# Mutating a minibinder against a carboxymuconolactone decarboxylase family protein

The binder covers a helical surface on a carboxymuconolactone decarboxylase family protein from Bacilli, where hydrophobic side chains lie among charged ones. Structures are computed, and every effect on binding comes from a prediction of the interface rather than an experiment.

Target sequence: MSKRILETEGDNLKIILGEQGFKDMLSIDGIYEDIKEYLLAIPGSIYDRPGLGLKYKEMVAITSLLTQGASEKLLKSHIQGGVNAGLTREEIVECLIQCIPYVGFPRVITAMRASFDVLYE

Starting binder: SDDEDEENVEFLKRLAKVLYERVQERAEEAKNNGADSEEVEELVRKAKEALEAAMNSDDMMAAAMKVIAILDAGREIKALQ

Predicted complex (target, then binder):
Amino acid sequence: MSKRILETEGDNLKIILGEQGFKDMLSIDGIYEDIKEYLLAIPGSIYDRPGLGLKYKEMVAITSLLTQGASEKLLKSHIQGGVNAGLTREEIVECLIQCIPYVGFPRVITAMRASFDVLYE
Amino acid sequence: SDDEDEENVEFLKRLAKVLYERVQERAEEAKNNGADSEEVEELVRKAKEALEAAMNSDDMMAAAMKVIAILDAGREIKALQ
């Protein structure tokens, strides 16, 4: 593609992942350069879309990842992303509680346990 | 699994203690900011009863509901400020 696949600088994705997490995502170790551009273009452009504020996008990301059973590491990184995006820790806890009717207590409690340091320390 | 459920029950007990400490801190802030002491102390009492119930529970859902009650008490105290 002679142009970038999607026009984005990844500004919101940098916020969500943090400086080091964004840098690690774009690391060449084990990732070819064209795959790196794809990793920036897709999530970076979607996080930069107008129309929904960043903290609300991250609520969607957290609840979607919890619901699908994403790894604890990935979910925890997005819980940290919620804090980075301006959600209060109480708001994030309420998002997790809201999932109980749809995913059950065990998955939600396990997620809180895995993310205890981000939420309460 | 039974091991994971046991770990989650023990986690909820630890979380209940942490949240109760925060309820106590928030109660002091609310009273210092002019909130009605009787209303604040009633919410602290409810949070303490929930903590004790959580500590005596071996059921994850029951313990989780008590943790939620402690969260609710903290929110209600904040609203009195």

The binder's first helix runs along target Ile109, Arg113, Phe116 and Tyr120, while its third meets Glu94, Ile97 and Phe105. Each mutant is compared with the working design, the best so far.

## L12T + R14K

This pair is expected to hurt binding. Binder Leu12 packs against target Ile109, which the smaller, more polar threonine only grazes. Lys14 loses the faint contact of Arg14 with target Phe116. Reduced hydrophobic packing is a plausible cause.

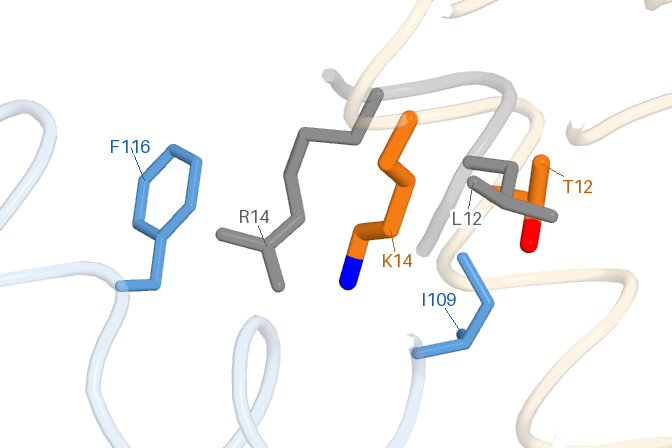
L12T + R14K beside target Ile109 and Phe116, with old side chains gray, new ones orange and target residues blue. Throughout, dashed lines are the polar contacts of just the one model drawn; the description keeps to bonds found in a majority of the models.

## E7R + R22P + R75L

Affinity is expected to fall sharply, and the mutant has no reliable placement. The mutations remove the salt bridges from binder Glu7 to target Arg113 and from binder Arg75 to target Glu94, plus Arg22's hydrogen bond to the target Tyr120 backbone. Proline may also disrupt the first helix.

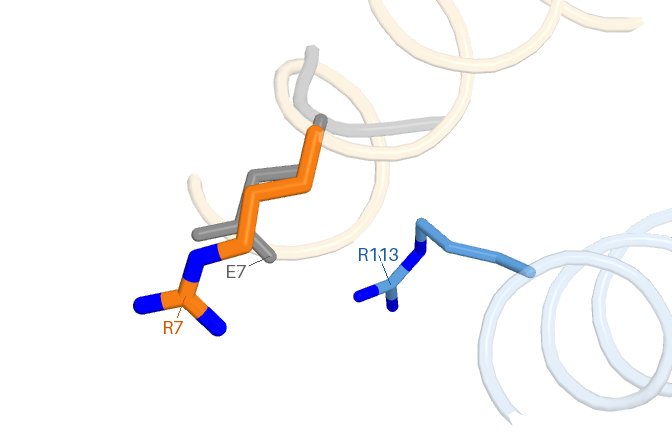
E7R and target Arg113.

## E4R + R22K + M60Q

Together these are expected to reduce affinity. Binder Arg4 loses the glutamate's hydrogen bond to target Thr110, and Lys22 only brushes target Tyr120, giving up the backbone bond. Gln60 keeps the methionine's packing on target Pro106 and Ile109, so the lost hydrogen bonds are the more visible suspects.

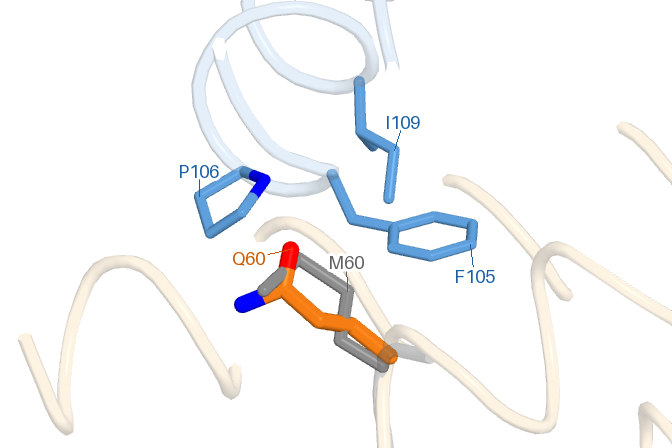
M60Q with target Phe105, Pro106 and Ile109.

## E4D + N8E + F11H

This mutant is expected to hurt binding badly, and its position on the target is uncertain. In the working design, Glu4 and Asn8 hydrogen-bond to target Thr110, Asn8 also bonds to Arg113, and Phe11 rests against target Ile109, Met112, Arg113 and Phe116. Histidine may be too polar for that pocket, though all three changes could contribute.

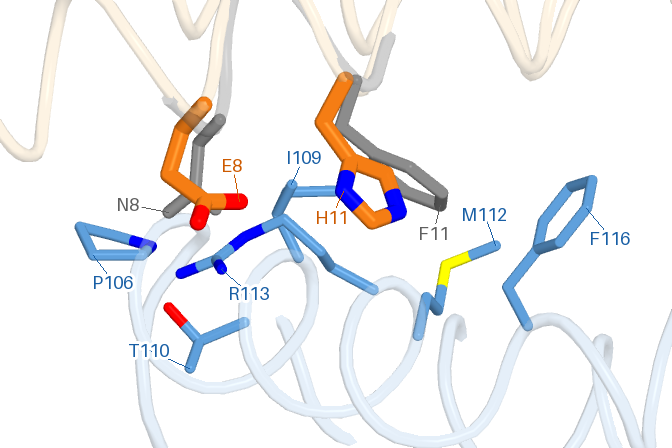
F11H + N8E near target Ile109, Thr110, Arg113 and Phe116, with the mutant superimposed on the earlier pose.

## E4D + F11L

A large loss of affinity is expected, again without a trustworthy pose, although binder Asn8 is intact. Leucine is hydrophobic but lacks the broad ring of Phe11, and aspartate has less reach toward target Thr110 than Glu4. Either could be responsible.

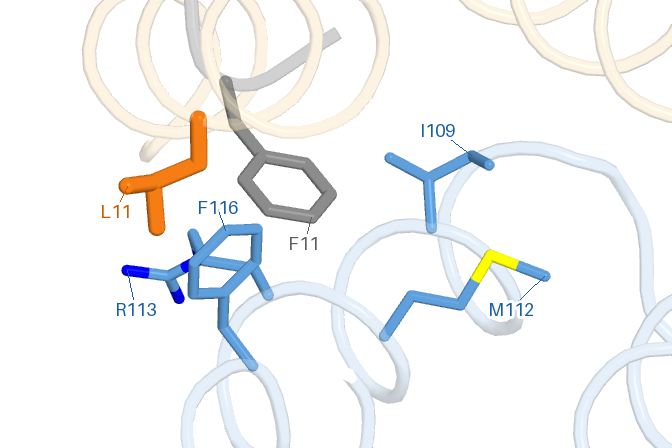
F11L with target Ile109, Met112, Arg113 and Phe116.

## E4H + R22L

These mutations are expected to hurt. Binder His4 makes no hydrogen bond to target Thr110 and only skims Arg113. Leu22 still lies against target Tyr120, but its side chain cannot bond to the backbone. New packing between binder Leu15 and target Phe116 apparently does not compensate.

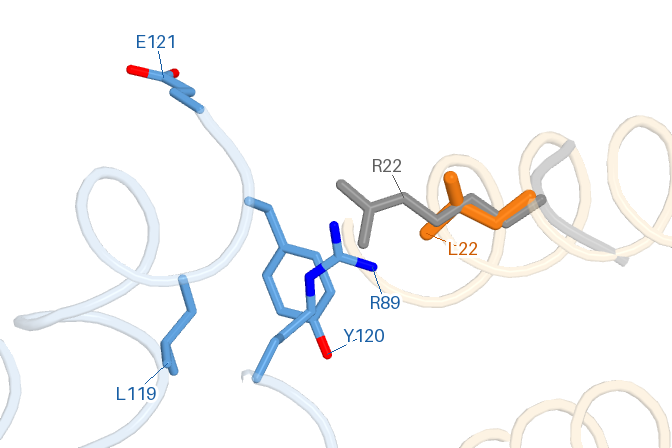
R22L near target Leu119, Tyr120 and Glu121.

## E7D + N8Y + L12K

The combination is expected to reduce affinity greatly and yields no dependable pose. It shortens the binder acid paired with target Arg113, replaces the compact, hydrogen-bonding Asn8 with a bulky ring, and puts a charge where Leu12 meets target Ile109. Crowding and poorer hydrophobic cover are both possible causes.

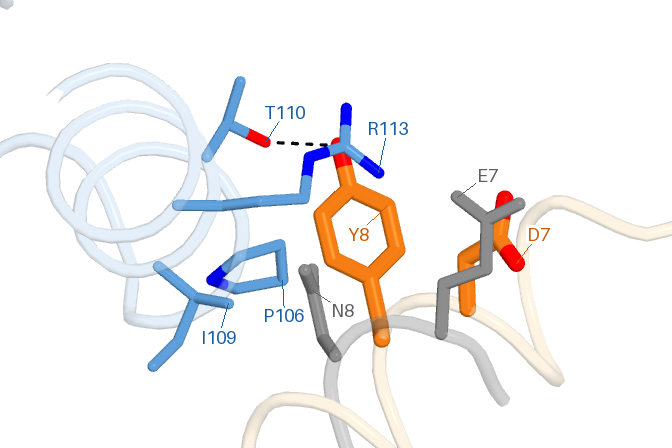
N8Y + E7D with target Pro106, Ile109, Thr110 and Arg113.

## R14K + L71I

This pair is expected to enhance affinity and becomes the working design. Binder Lys14 now packs on target Phe116, which arginine hardly reached. Ile71, like leucine, only grazes target Val93 and Ile97, adding a slight touch on Glu94. The Phe116 contact may help, but it was absent when R14K accompanied L12T, so it seems to depend on context.

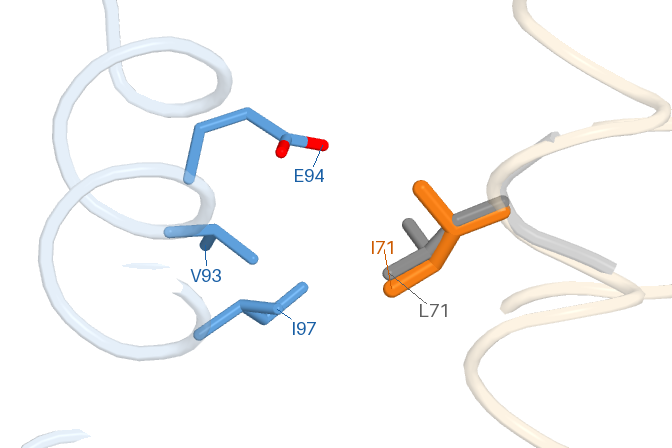
L71I beside target Val93, Glu94 and Ile97.

## E7K + D59E

These are expected to help, and both are carried forward. Binder Lys7 gives up the salt bridge to target Arg113 and packs against it instead. Binder Glu4 takes over the bridge, releasing its hydrogen bond to target Thr110. Arg113 thus keeps an acidic partner, which may explain why a nearby lysine is tolerated. Loop position 59 has no stable target contact before or after.

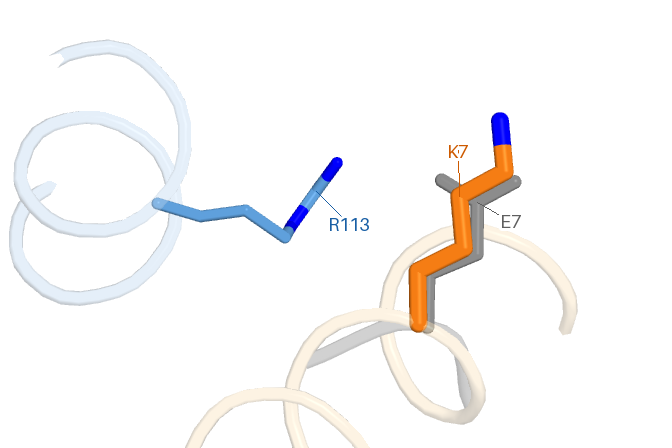
E7K and target Arg113.

## E4M + F11Y

The expected effect is a steep drop in affinity, with no reliable placement. Methionine removes the binder acid that now pairs with target Arg113. Tyrosine keeps the ring of Phe11 but adds a hydroxyl that may fit poorly among target Ile109, Met112 and Phe116.

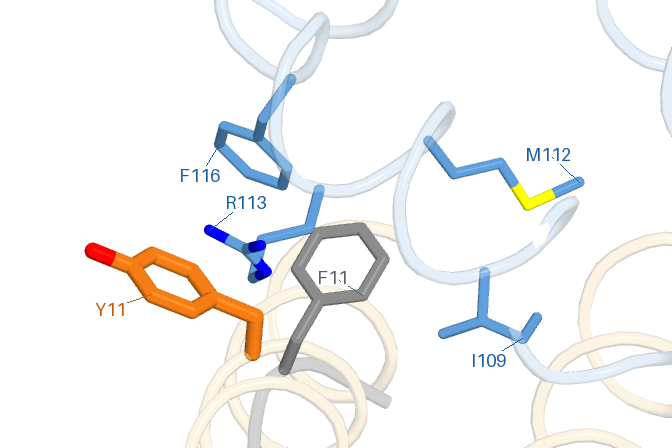
F11Y with target Ile109, Met112, Arg113 and Phe116.

## L19V + M61E + G74N

This mutant is expected to enhance affinity and becomes the working design. The contacts do not explain why. Binder Val19 only brushes target Tyr120, as Leu19 does by this stage. Glu61 packs on target Phe105 as methionine did, and position 74 still lacks a stable target contact.

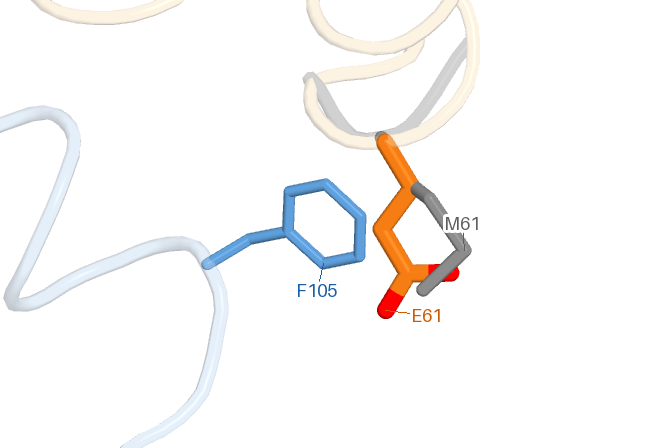
M61E and target Phe105.

## F11I + V19T + I68F

These mutations are expected to hurt considerably. Binder Ile11 keeps target Arg113 and Phe116 but loses Ile109 and Met112, suggesting that it underfills the pocket. Thr19 loses its faint contact with target Tyr120, and binder Val18 comes off Phe116. Phe68 adds target Ile100 to its packing on Ile97, without rescuing the mutant.

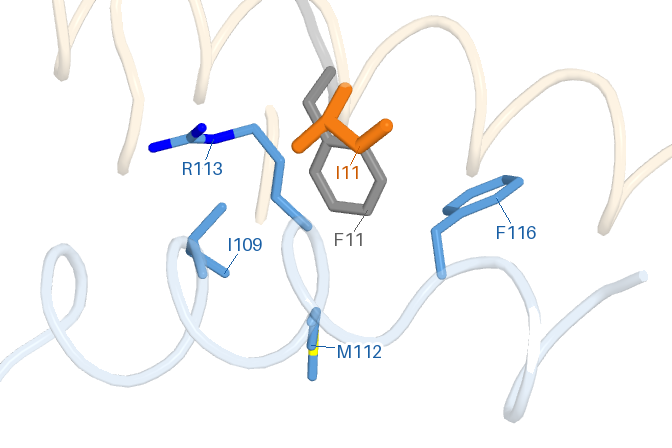
F11I with target Ile109, Met112, Arg113 and Phe116.

## M60L + M65N

Affinity is expected to stay about the same, so the working design stands. Binder Leu60 retains the methionine's contacts with target Phe105, Pro106 and Ile109. Asn65 still meets Phe105, and binder Ala64 gains Ile109. This patch seems to accept varied side chains.

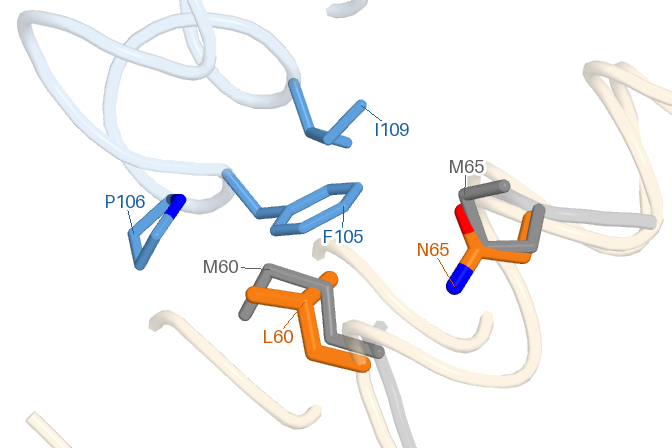
M60L + M65N with target Phe105, Pro106 and Ile109.

## K14M + E61K

Little change in binding is expected, and neither mutation is kept. Binder Met14 packs on target Phe116 as lysine did, and Lys61 meets target Phe105 as glutamate did. Both contacts probably rely on the side chains' nonpolar stretches more than on charge.

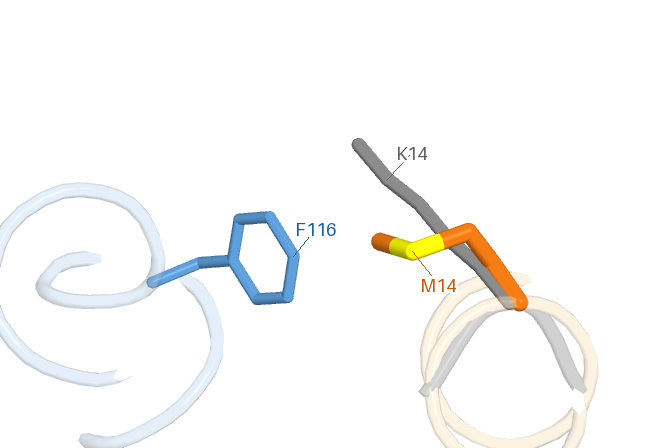
K14M and target Phe116.

## E4R + L15I

This pair is expected to reduce affinity severely. Binder Arg4 loses the salt bridge to target Arg113 and only grazes it, Pro106 and Thr110. Ile15 preserves leucine's packing on target Phe116 and Tyr120. The charge reversal is the likelier cause, although a branched isoleucine could also strain the helix.

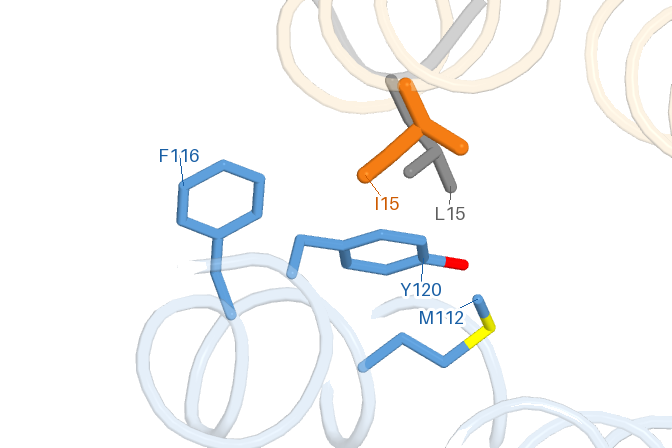
L15I with target Met112, Phe116 and Tyr120.

## K7D + F11N + V18M

The mutant is expected to hurt binding greatly, and the binder shifts on the target. Binder Asn11 trades the ring's packing for a hydrogen bond to target Arg113, Asp7 has no stable contact, and Met18 keeps target Phe116 but loses Tyr120. Binder Glu4 loses its salt bridge, Asn8 slips from target Ile109 and Thr110 toward Pro106, and Lys14 presses against the like-charged Arg113. Losing the ring may be what lets the helix slide.

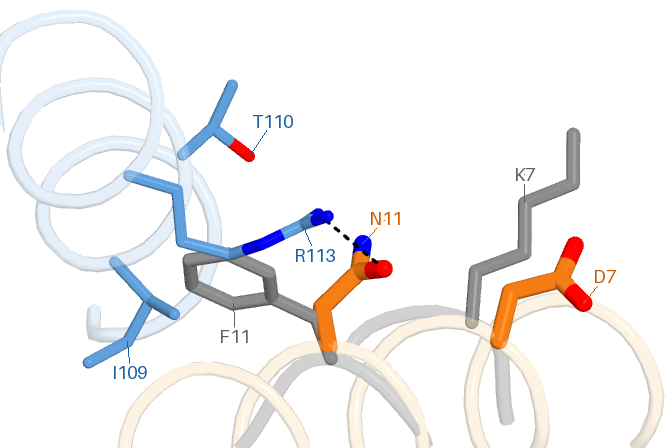
F11N + K7D near target Ile109, Thr110 and Arg113, with the old binder superimposed on the new pose.

## The final design

The best design carries E7K + R14K + L19V + D59E + M61E + L71I + G74N. It has a confidently modelled interface and is expected to bind far better than the start.

Final binder: SDDEDEKNVEFLKKLAKVVYERVQERAEEAKNNGADSEEVEELVRKAKEALEAAMNSDEMEAAAMKVIAIIDANREIKALQ

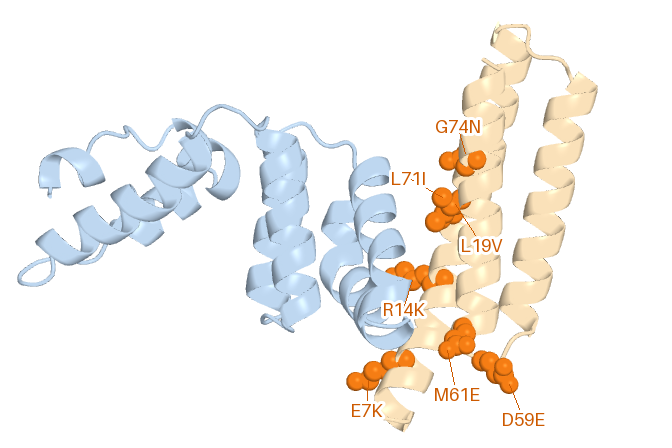
The final complex, with the target pale blue, the binder pale orange and side chains that differ from the start as orange spheres.

## What the target wants

The predictions favor phenylalanine at binder position 11, against target Ile109, Met112, Arg113 and Phe116. Every replacement accompanies a large predicted loss, though none is tested alone. They also favor Glu4 paired with target Arg113, Asn8 hydrogen-bonded to Thr110 and Arg113, and Arg22 bonded to the Tyr120 backbone.

Hydrophobic binder residues complete the first helix's contacts: Leu12 on target Ile109, and Leu15 and Val18 on Phe116 and Tyr120. The third helix covers target Phe105, with Ile68 on Ile97 and Arg75 bridging to Glu94. Binder positions 14, 60, 61 and 65 appear tolerant as long as their packing persists.

The models argue against leaving target Arg113 without an acidic partner, reshaping the ring at binder position 11, placing polar side chains at position 12, or putting proline within the first helix.